Substitutions in a nanobody against a zinc-finger protein

The target is a zinc-finger-containing protein from Pseudomonadota.

Target sequence: MPVPTACPYCEGPVALVNNREIYGREYGAWPYAYRCAPCDAMVGLHPATDLPLGTLANKQLRAARAVSKQLFHSVKDRFGFTRSQAYEWLALQMGIPKAECHFGWFDLERCAQAGAVCKEVRRG

Starting nanobody, numbered sequentially like the target: EVQLVESGGGLVQAGGSLRLSCAASGSILSSNVVGWYRQAPGKQRVVVASIAPDGSTLYSNSVKGRFTISRDNAKNTVYLQMNSLKPEDTAVYYCWLLSKSGTSYWGQGTQVTVSS

The predicted pose of the binder on its target:
């Protein structure tokens, strides 16, 4: 993902911050995030890099990504998928390339789609 | 090389039953996720059922209670027992193997047609 220079919600500046500014204490071994404070939009970084883990996300999108990812992990764990197997399965269910199947890249529509396909299956 | 060969498709009346078989090359079923996908004309390929190495099964909501997936490791074969068939079950059914590395392998497909 390219380094964000403008917020997708307000087009304002995006700052690189230590995540203690968000949470009150440092979390993780690479405690940085890109943030637009007015929109409360943020994204973490790949460790030891300045590369974002995904697209900048406001509270609504972060919640949608978290909920859909939780449903996905529930499927992965209940069916005994490896991480790679789970993502191949999800990409097939969504009809998207595996290379595009990253929750950090999903917009609201893809989050909803991912959640729906995870709800369409159950253990026998 | 992974080879998957489906059989057992055909024409059947609504309410009827069919049993699909998928013979796999080598002893690959016991260590991988295997299953069935189907594709109706003009639609994308969708999951029907799958079975993991530990015997855990996953079914789409549209077939649960009517279809049963099973595996015979000695014969290196996976089965789909399809009961209470409906016209909307009409599709090409594909055997599917998912390796631990996340690579999909597909059979050639077998046609199932359910007449009303």
């Amino acid at each position: 993902m390219p380094v964000p220079t403008a917020c997708p919600y307000c087009e304002g500046p995006v700052a690189l911050v230590n995540n203690r500014e968000i949470y009150g204490r440092e979390y993780g071994a690479w405690p940085y995030a890109y943030r637009c404070a007015p929109c409360d939009a943020m994204v973490g970084l790949h460790p030891a890099t300045d590369l974002p883990l995904g697209t900048l996300a406001n509270k609504q999108l972060r919640a949608a990504r978290a909920v859909s990812k939780q449903l996905f992990h529930s499927v992965k764990d209940r069916f005994g998928f490896t991480r790679s197997q789970a993502y191949e399965w999800l990409a097939l269910q969504m009809g998207i390339p595996k290379a595009e199947c990253h929750f950090g890249w999903f917009d609201l529509e893809r989050c909803a789609q991912a959640g729906a396909v995870c709800k369409e299956v159950r253990r026998g | 090389e992974v080879q998957l060969v489906e059989s057992g498709g055909g024409l059947v009346q609504a309410g009827g039953s069919l049993r699909l078989s998928c013979a796999a090359s080598g002893s690959i079923l016991s260590s991988n996720v295997v299953g069935w996908y189907r594709q109706a004309p003009g639609k994308q390929r969708v999951v029907v059922a799958s079975i993991a190495p530990d015997g855990s099964t996953l079914y789409s909501n549209s077939v649960k209670g009517r279809f049963t997936i099973s595996r015979d490791n000695a014969k290196n074969t996976v089965y789909l027992q399809m009961n209470s068939l409906k016209p909307e079950d009409t599709a090409v059914y594909y055997c599917w193997l998912l390796s631990k590395s996340g690579t999909s392998y597909w059979g050639q497909g077998t046609q199932v047609t359910v007449s009303s």

All structures and outcomes here are computed predictions, and none has been checked by experiment.

1. What does V33T/L98F do to the starting nanobody? V33 in CDR1 rests against target F79 and F81, while L98 in CDR3 lies along target Q85 and E88, its backbone hydrogen bonding to Q85. The variant scores far below the start, with no reliable binding pose. A hydroxyl may suit the aromatic patch poorly, or a ring may crowd position 98.

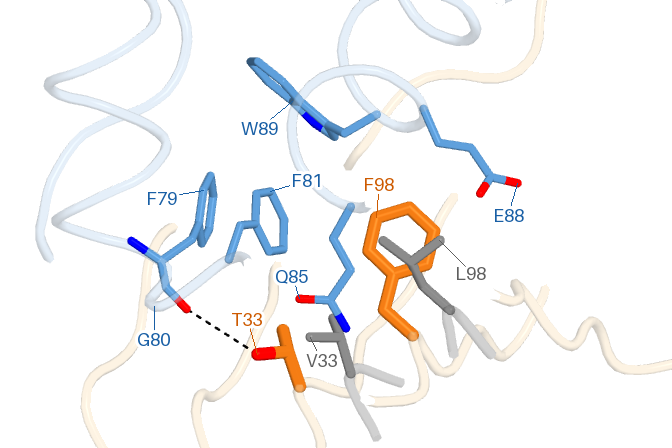
V33T/L98F near target F79, F81, Q85 and E88, with old side chains gray, new ones orange and target residues blue. Dashes in these pictures mark polar contacts in a single prediction; a bond that most other predictions lack is treated as absent in the text.

2. How does L58R/G102K compare? L58 in CDR2 sits against target F79 and V121; G102 in CDR3 only grazes target S84, Q85, E88 and K98. This pair ranks far worse than the parent, still the starting design, and its placement is uncertain. Burying arginine's charge among nonpolar residues could be costly, as could bringing lysine near target K98.

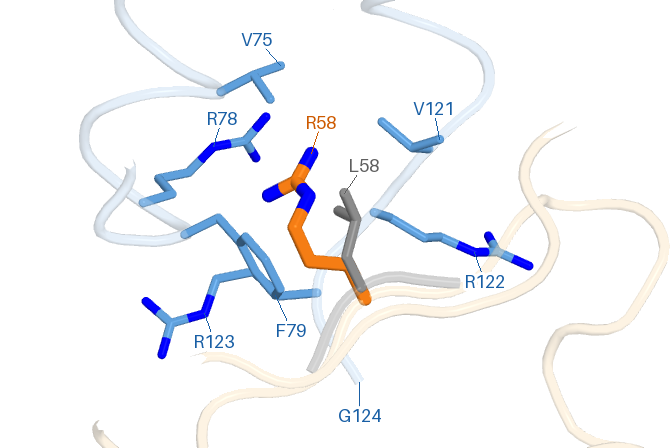
L58R, laid onto the parent's pose, near target F79 and V121.

3. What about G102S/S104K, both in CDR3? G102 makes only glancing contact, whereas S104 hydrogen bonds to target E88. The result falls far below the parent, without a dependable pose. Lysine might pair with glutamate in principle, but it could be too long here, or the loop may need glycine's flexibility.

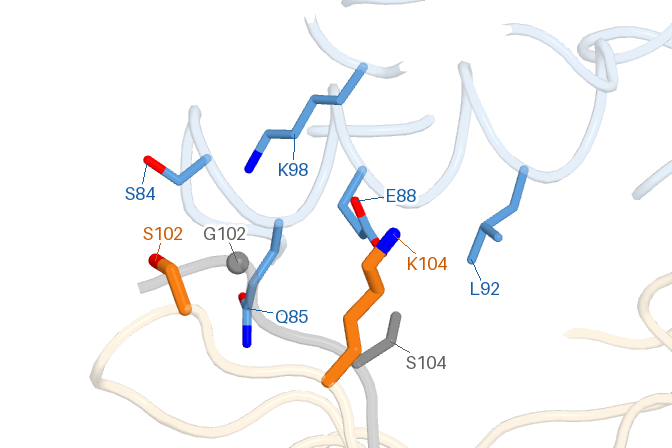
G102S/S104K, laid onto the parent's pose, near target Q85, E88 and K98.

4. How does L98F fare with S50N? S50 in CDR2 touches target F79, and L98 lies against target Q85 and E88. The variant ranks worse, and its docking is unresolved. Both pairs containing L98F have lost ground, which casts suspicion on the ring without isolating it.

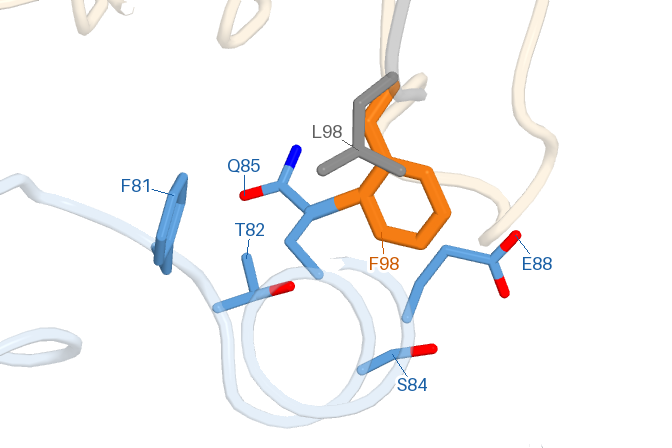
L98F beside target Q85 and E88.

5. What happens with T57Q/L58V in CDR2? T57 makes a backbone-to-backbone hydrogen bond with target G124, and L58 contacts target F79 and V121. It scores below the parent, with no trustworthy pose. Valine is still hydrophobic, but may be too short to span both partners; glutamine could also contribute.

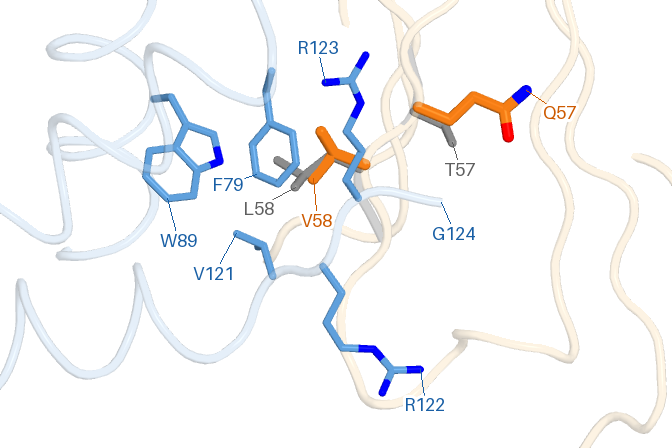
T57Q/L58V near target F79, V121 and G124.

6. Where does A52N/S101D land? A52 in CDR2 leans on target F79, and S101 in CDR3 just brushes target S84 and K98. The variant ranks far better and becomes the parent. N52 now hydrogen bonds to the backbone of target F79, although framework N61 loses its bond to target R122. D101 remains peripheral, with no salt bridge. The new hydrogen bond is a plausible cause, but aspartate's charge near target K98 might help too.

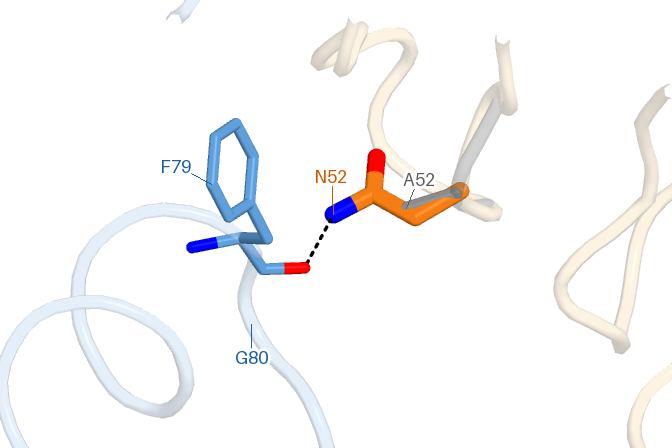
A52N beside target F79 and G80.

7. What follows from L58Q/L98P? These leucines meet separate patches of the target, L58 at F79 and V121, L98 at Q85 and E88. The pair scores far below the new parent and cannot be placed with confidence. Glutamine presumably weakens nonpolar packing, while proline removes a backbone NH and may distort CDR3.

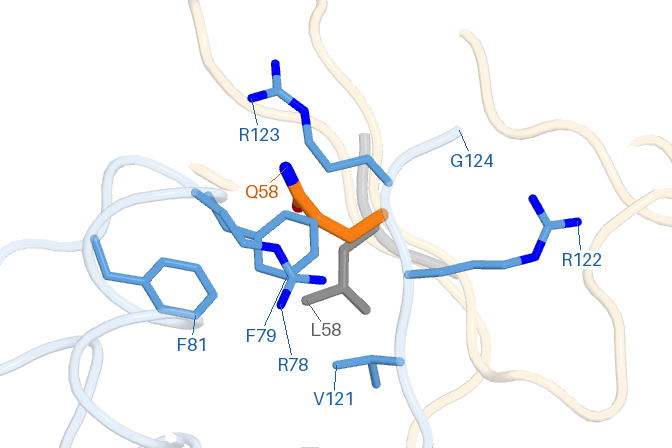
L58Q, laid onto the parent's pose, near target F79, F81 and V121.

8. And V33A/L98N? In this parent V33 contacts target F81, and L98 still lies along target Q85 and E88. The ranking is far worse, and no clear pose emerges. Both substitutions give up hydrophobic surface, which may leave the interface poorly filled.

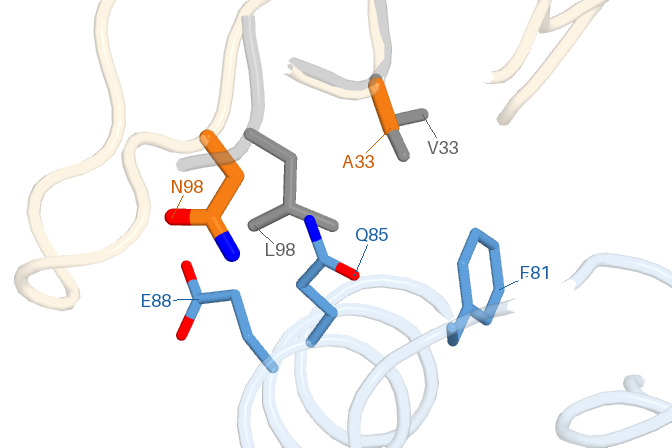
V33A/L98N, laid onto the parent's pose, near target F81, Q85 and E88.

9. What is the effect of Y59F/S99T? Y59 in CDR2 pairs backbones with target R122 and rests on target G124; the backbone of S99 in CDR3 bonds to target Q85. This variant scores above the parent and replaces it. Both positions keep their contacts, and L58 additionally reaches target F81. Dropping a hydroxyl or adding a branched side chain may subtly improve the fit, though the contacts cannot say which.

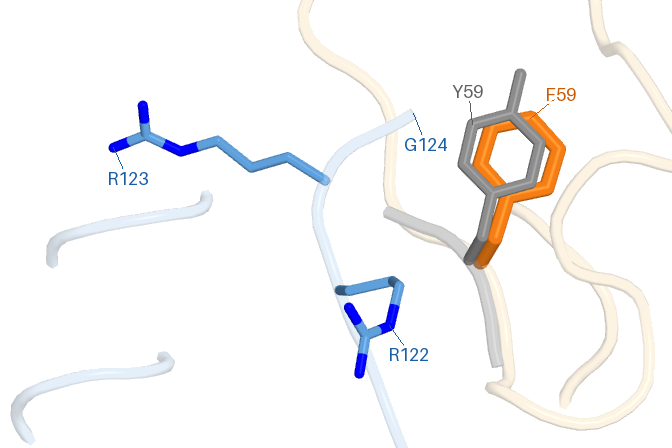
Y59F beside target R122, R123 and G124.

10. How does the interface respond to T57D/L58D? T57 hydrogen bonds to the backbone of target G124, and L58 now nestles among target F79, F81 and V121. The variant ranks far worse, with its pose in doubt. Despite the target arginines nearby, a carboxylate probably pays heavily for shedding water in that hydrophobic cluster.

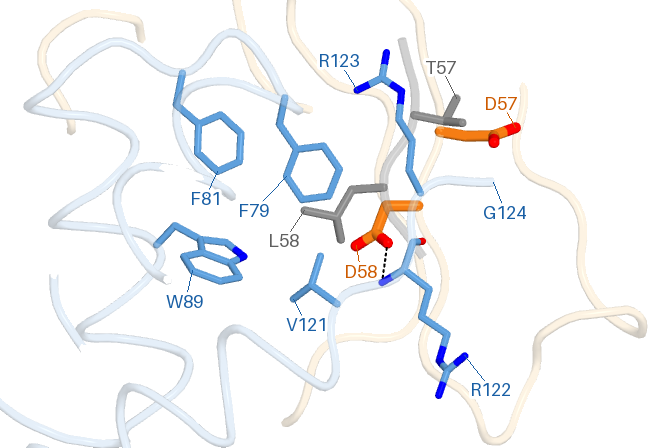
T57D/L58D near target F79, F81, V121 and G124.

11. What do the aromatics of K100W/D101Y bring to CDR3? K100 bonds through its backbone to target T82, and D101 skims target S84 and K98. Together they score far below the parent, and the complex is poorly defined. Two large rings may not fit along this polar stretch, and losing aspartate's charge could matter.

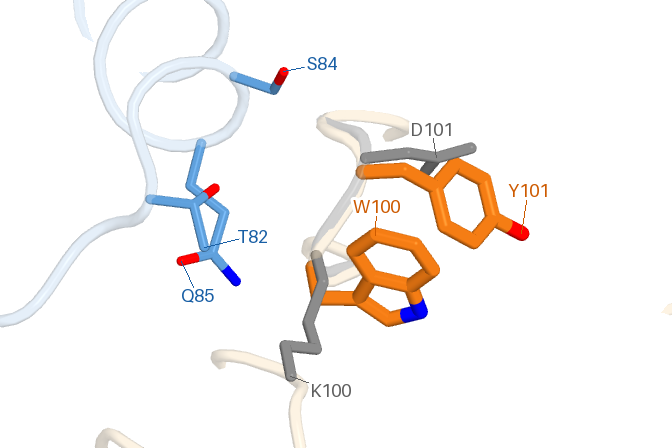
K100W/D101Y near target T82, S84 and Q85.

12. How about S56T/K100T? S56 in CDR2 hardly reaches target F79, while K100 has its backbone bond to target T82. The variant ranks better and is carried forward as the parent. T56 now sits against target F79, and T100 preserves the bond to T82. The extra methyl at 56 likely adds packing, though shortening and neutralizing residue 100 may share the credit.

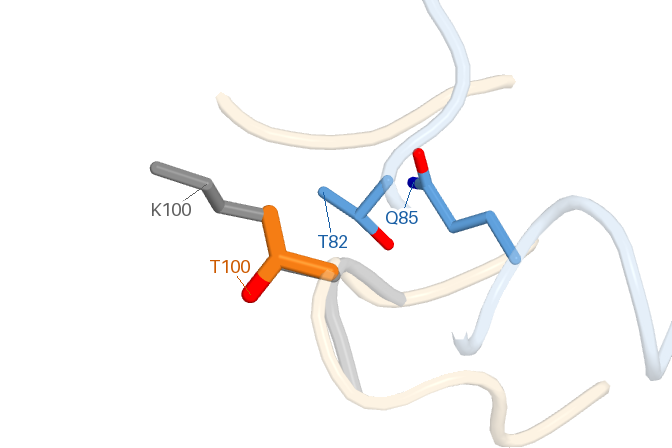
K100T beside target T82 and Q85.

13. What changes with I28S/T57L? I28 in CDR1 has no consistent target contact, whereas T57 bonds to the backbone of target G124. The variant scores about level with the parent, which stays. S28 also makes no steady contact, and L57 only grazes target F79 and R122 through G124, without the hydrogen bonds. Those bonds may therefore contribute little.

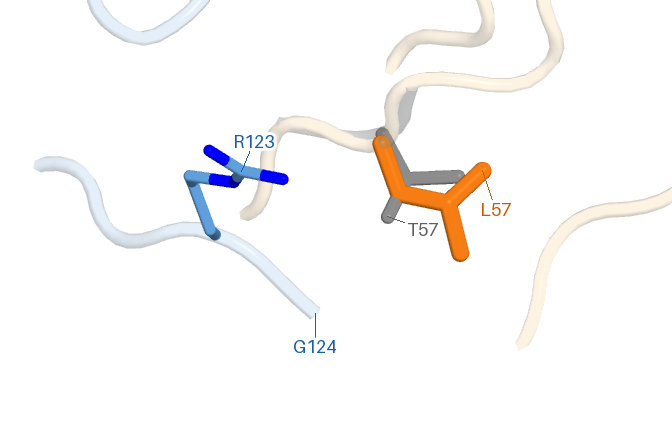
T57L near target R123 and G124.

14. What comes of L58F/W96S? L58 touches target F79, F81 and V121, and W96 in CDR3 covers target L92. The pair ranks far worse, leaving no credible pose. Serine cannot replace tryptophan's broad nonpolar face, and phenylalanine may be too bulky at 58; either could account for the drop.

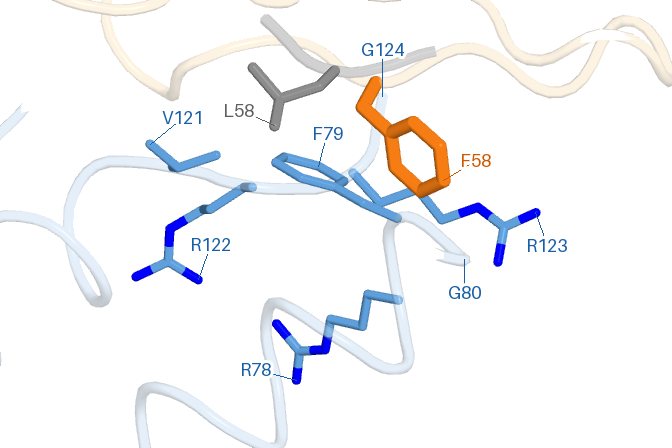
L58F near target R78, F79 and V121.

15. What if T57L comes with L29V? L29 in CDR1 makes no lasting target contact, and T57 holds the backbone of target G124. The ranking is essentially unchanged, so the parent remains. V29 makes no lasting contact either, while L57 this time keeps the backbone pairing and rests against target G124. Position 57 appears to tolerate leucine.

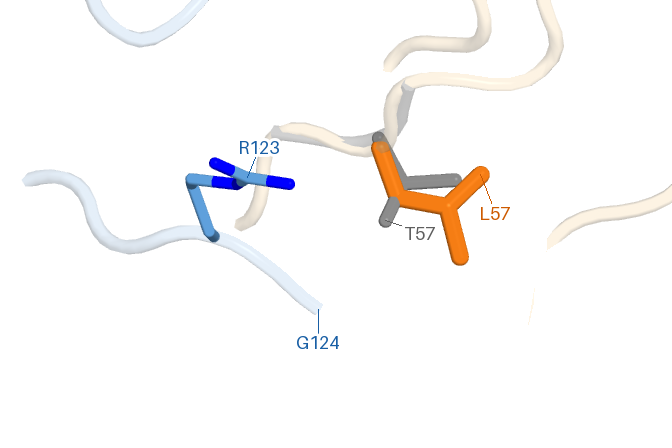
T57L beside target R123 and G124.

16. Where does T56E/T99P rank? T56 lies against target F79, and T99's backbone bonds to target Q85. It comes out far below the parent. E56 forms a salt bridge with target R123, P99 keeps the Q85 bond, and binder V33, S50 and N52 gain contact with target F79. However, framework Y37 loses its hydrogen bond to target Q93, and L58 loses target F81. The interface seems to shift, perhaps through proline strain, and an exposed salt bridge may offer little compensation.

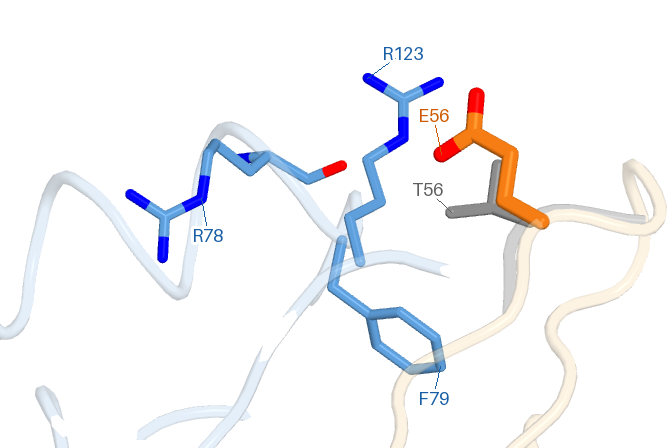
T56E near target R78, F79 and R123.

17. What does L58F/F59M do? L58 fits among target F79, F81 and V121, and F59 pairs backbones with target R122 while touching G124. The variant ranks far worse than the parent. F58 keeps target F79 but trades F81 and V121 for R78 and R123; M59 still touches G124 but loses the R122 bond. Binder T56 also loses target F79, and hydrogen bonds from T57 to target G124 and framework Q44 to target Q93 disappear. The ring may not fit leucine's niche, although methionine's part is not isolated.

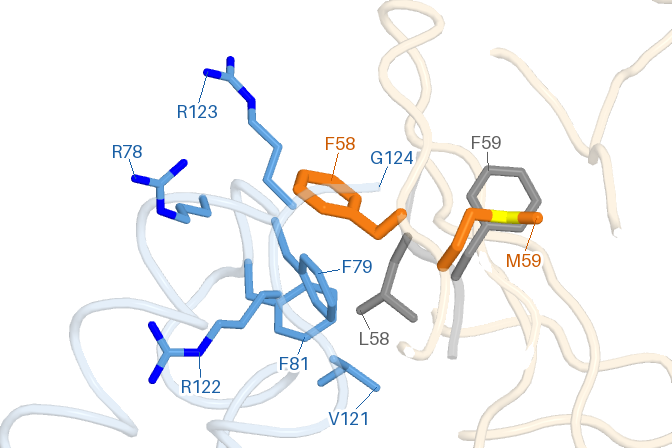
L58F/F59M near target R78, F79, F81, V121, R122 and R123.

The best design is variant 12, which carries A52N/S56T/Y59F/S99T/K100T/S101D. It scores far above the start and has a confidently predicted interface.

Final sequence: EVQLVESGGGLVQAGGSLRLSCAASGSILSSNVVGWYRQAPGKQRVVVASINPDGTTLFSNSVKGRFTISRDNAKNTVYLQMNSLKPEDTAVYYCWLLTTDGTSYWGQGTQVTVSS

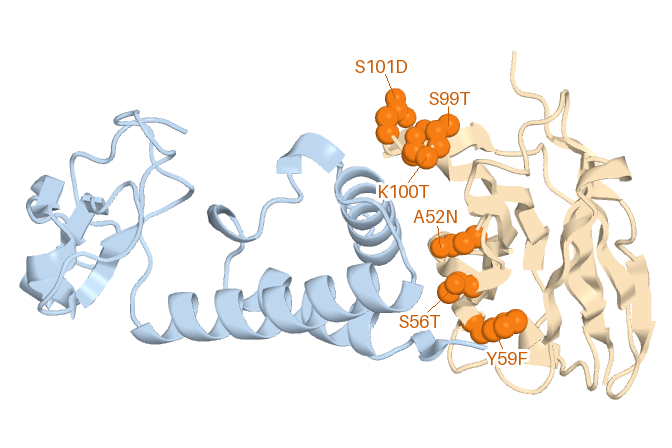
The final complex, with the target pale blue, the binder pale orange and side chains that differ from the start as orange spheres.

The predictions favor a binder that covers target F79, F81 and V121 with modestly sized, largely nonpolar side chains: L58, supported by V33 and T56. Beside them, N52 supplies an amide for the backbone of target F79. At the target's C-terminal end, F59 and N61 pair backbones with R122 and E120, while position 57 accepts threonine or leucine.

Along the target's Q85 helix, the favored CDR3 keeps L98 for packing, threonines at 99 and 100 with backbone bonds to target Q85 and T82, and small residues at D101, G102 and S104, the last bonding to target E88. Binder Y37, W96 and W106 offer aromatic surfaces to target L92, and Y37, Q44 and V47 engage target Q93.

Because substitutions came in pairs, individual blame is uncertain, but every variant that replaces binder L58 or L98 ranks worse. The predictions favor keeping both leucines and W96, and avoiding charge at 56 or 58, proline at 98 or 99, and bulky side chains from 100 to 104.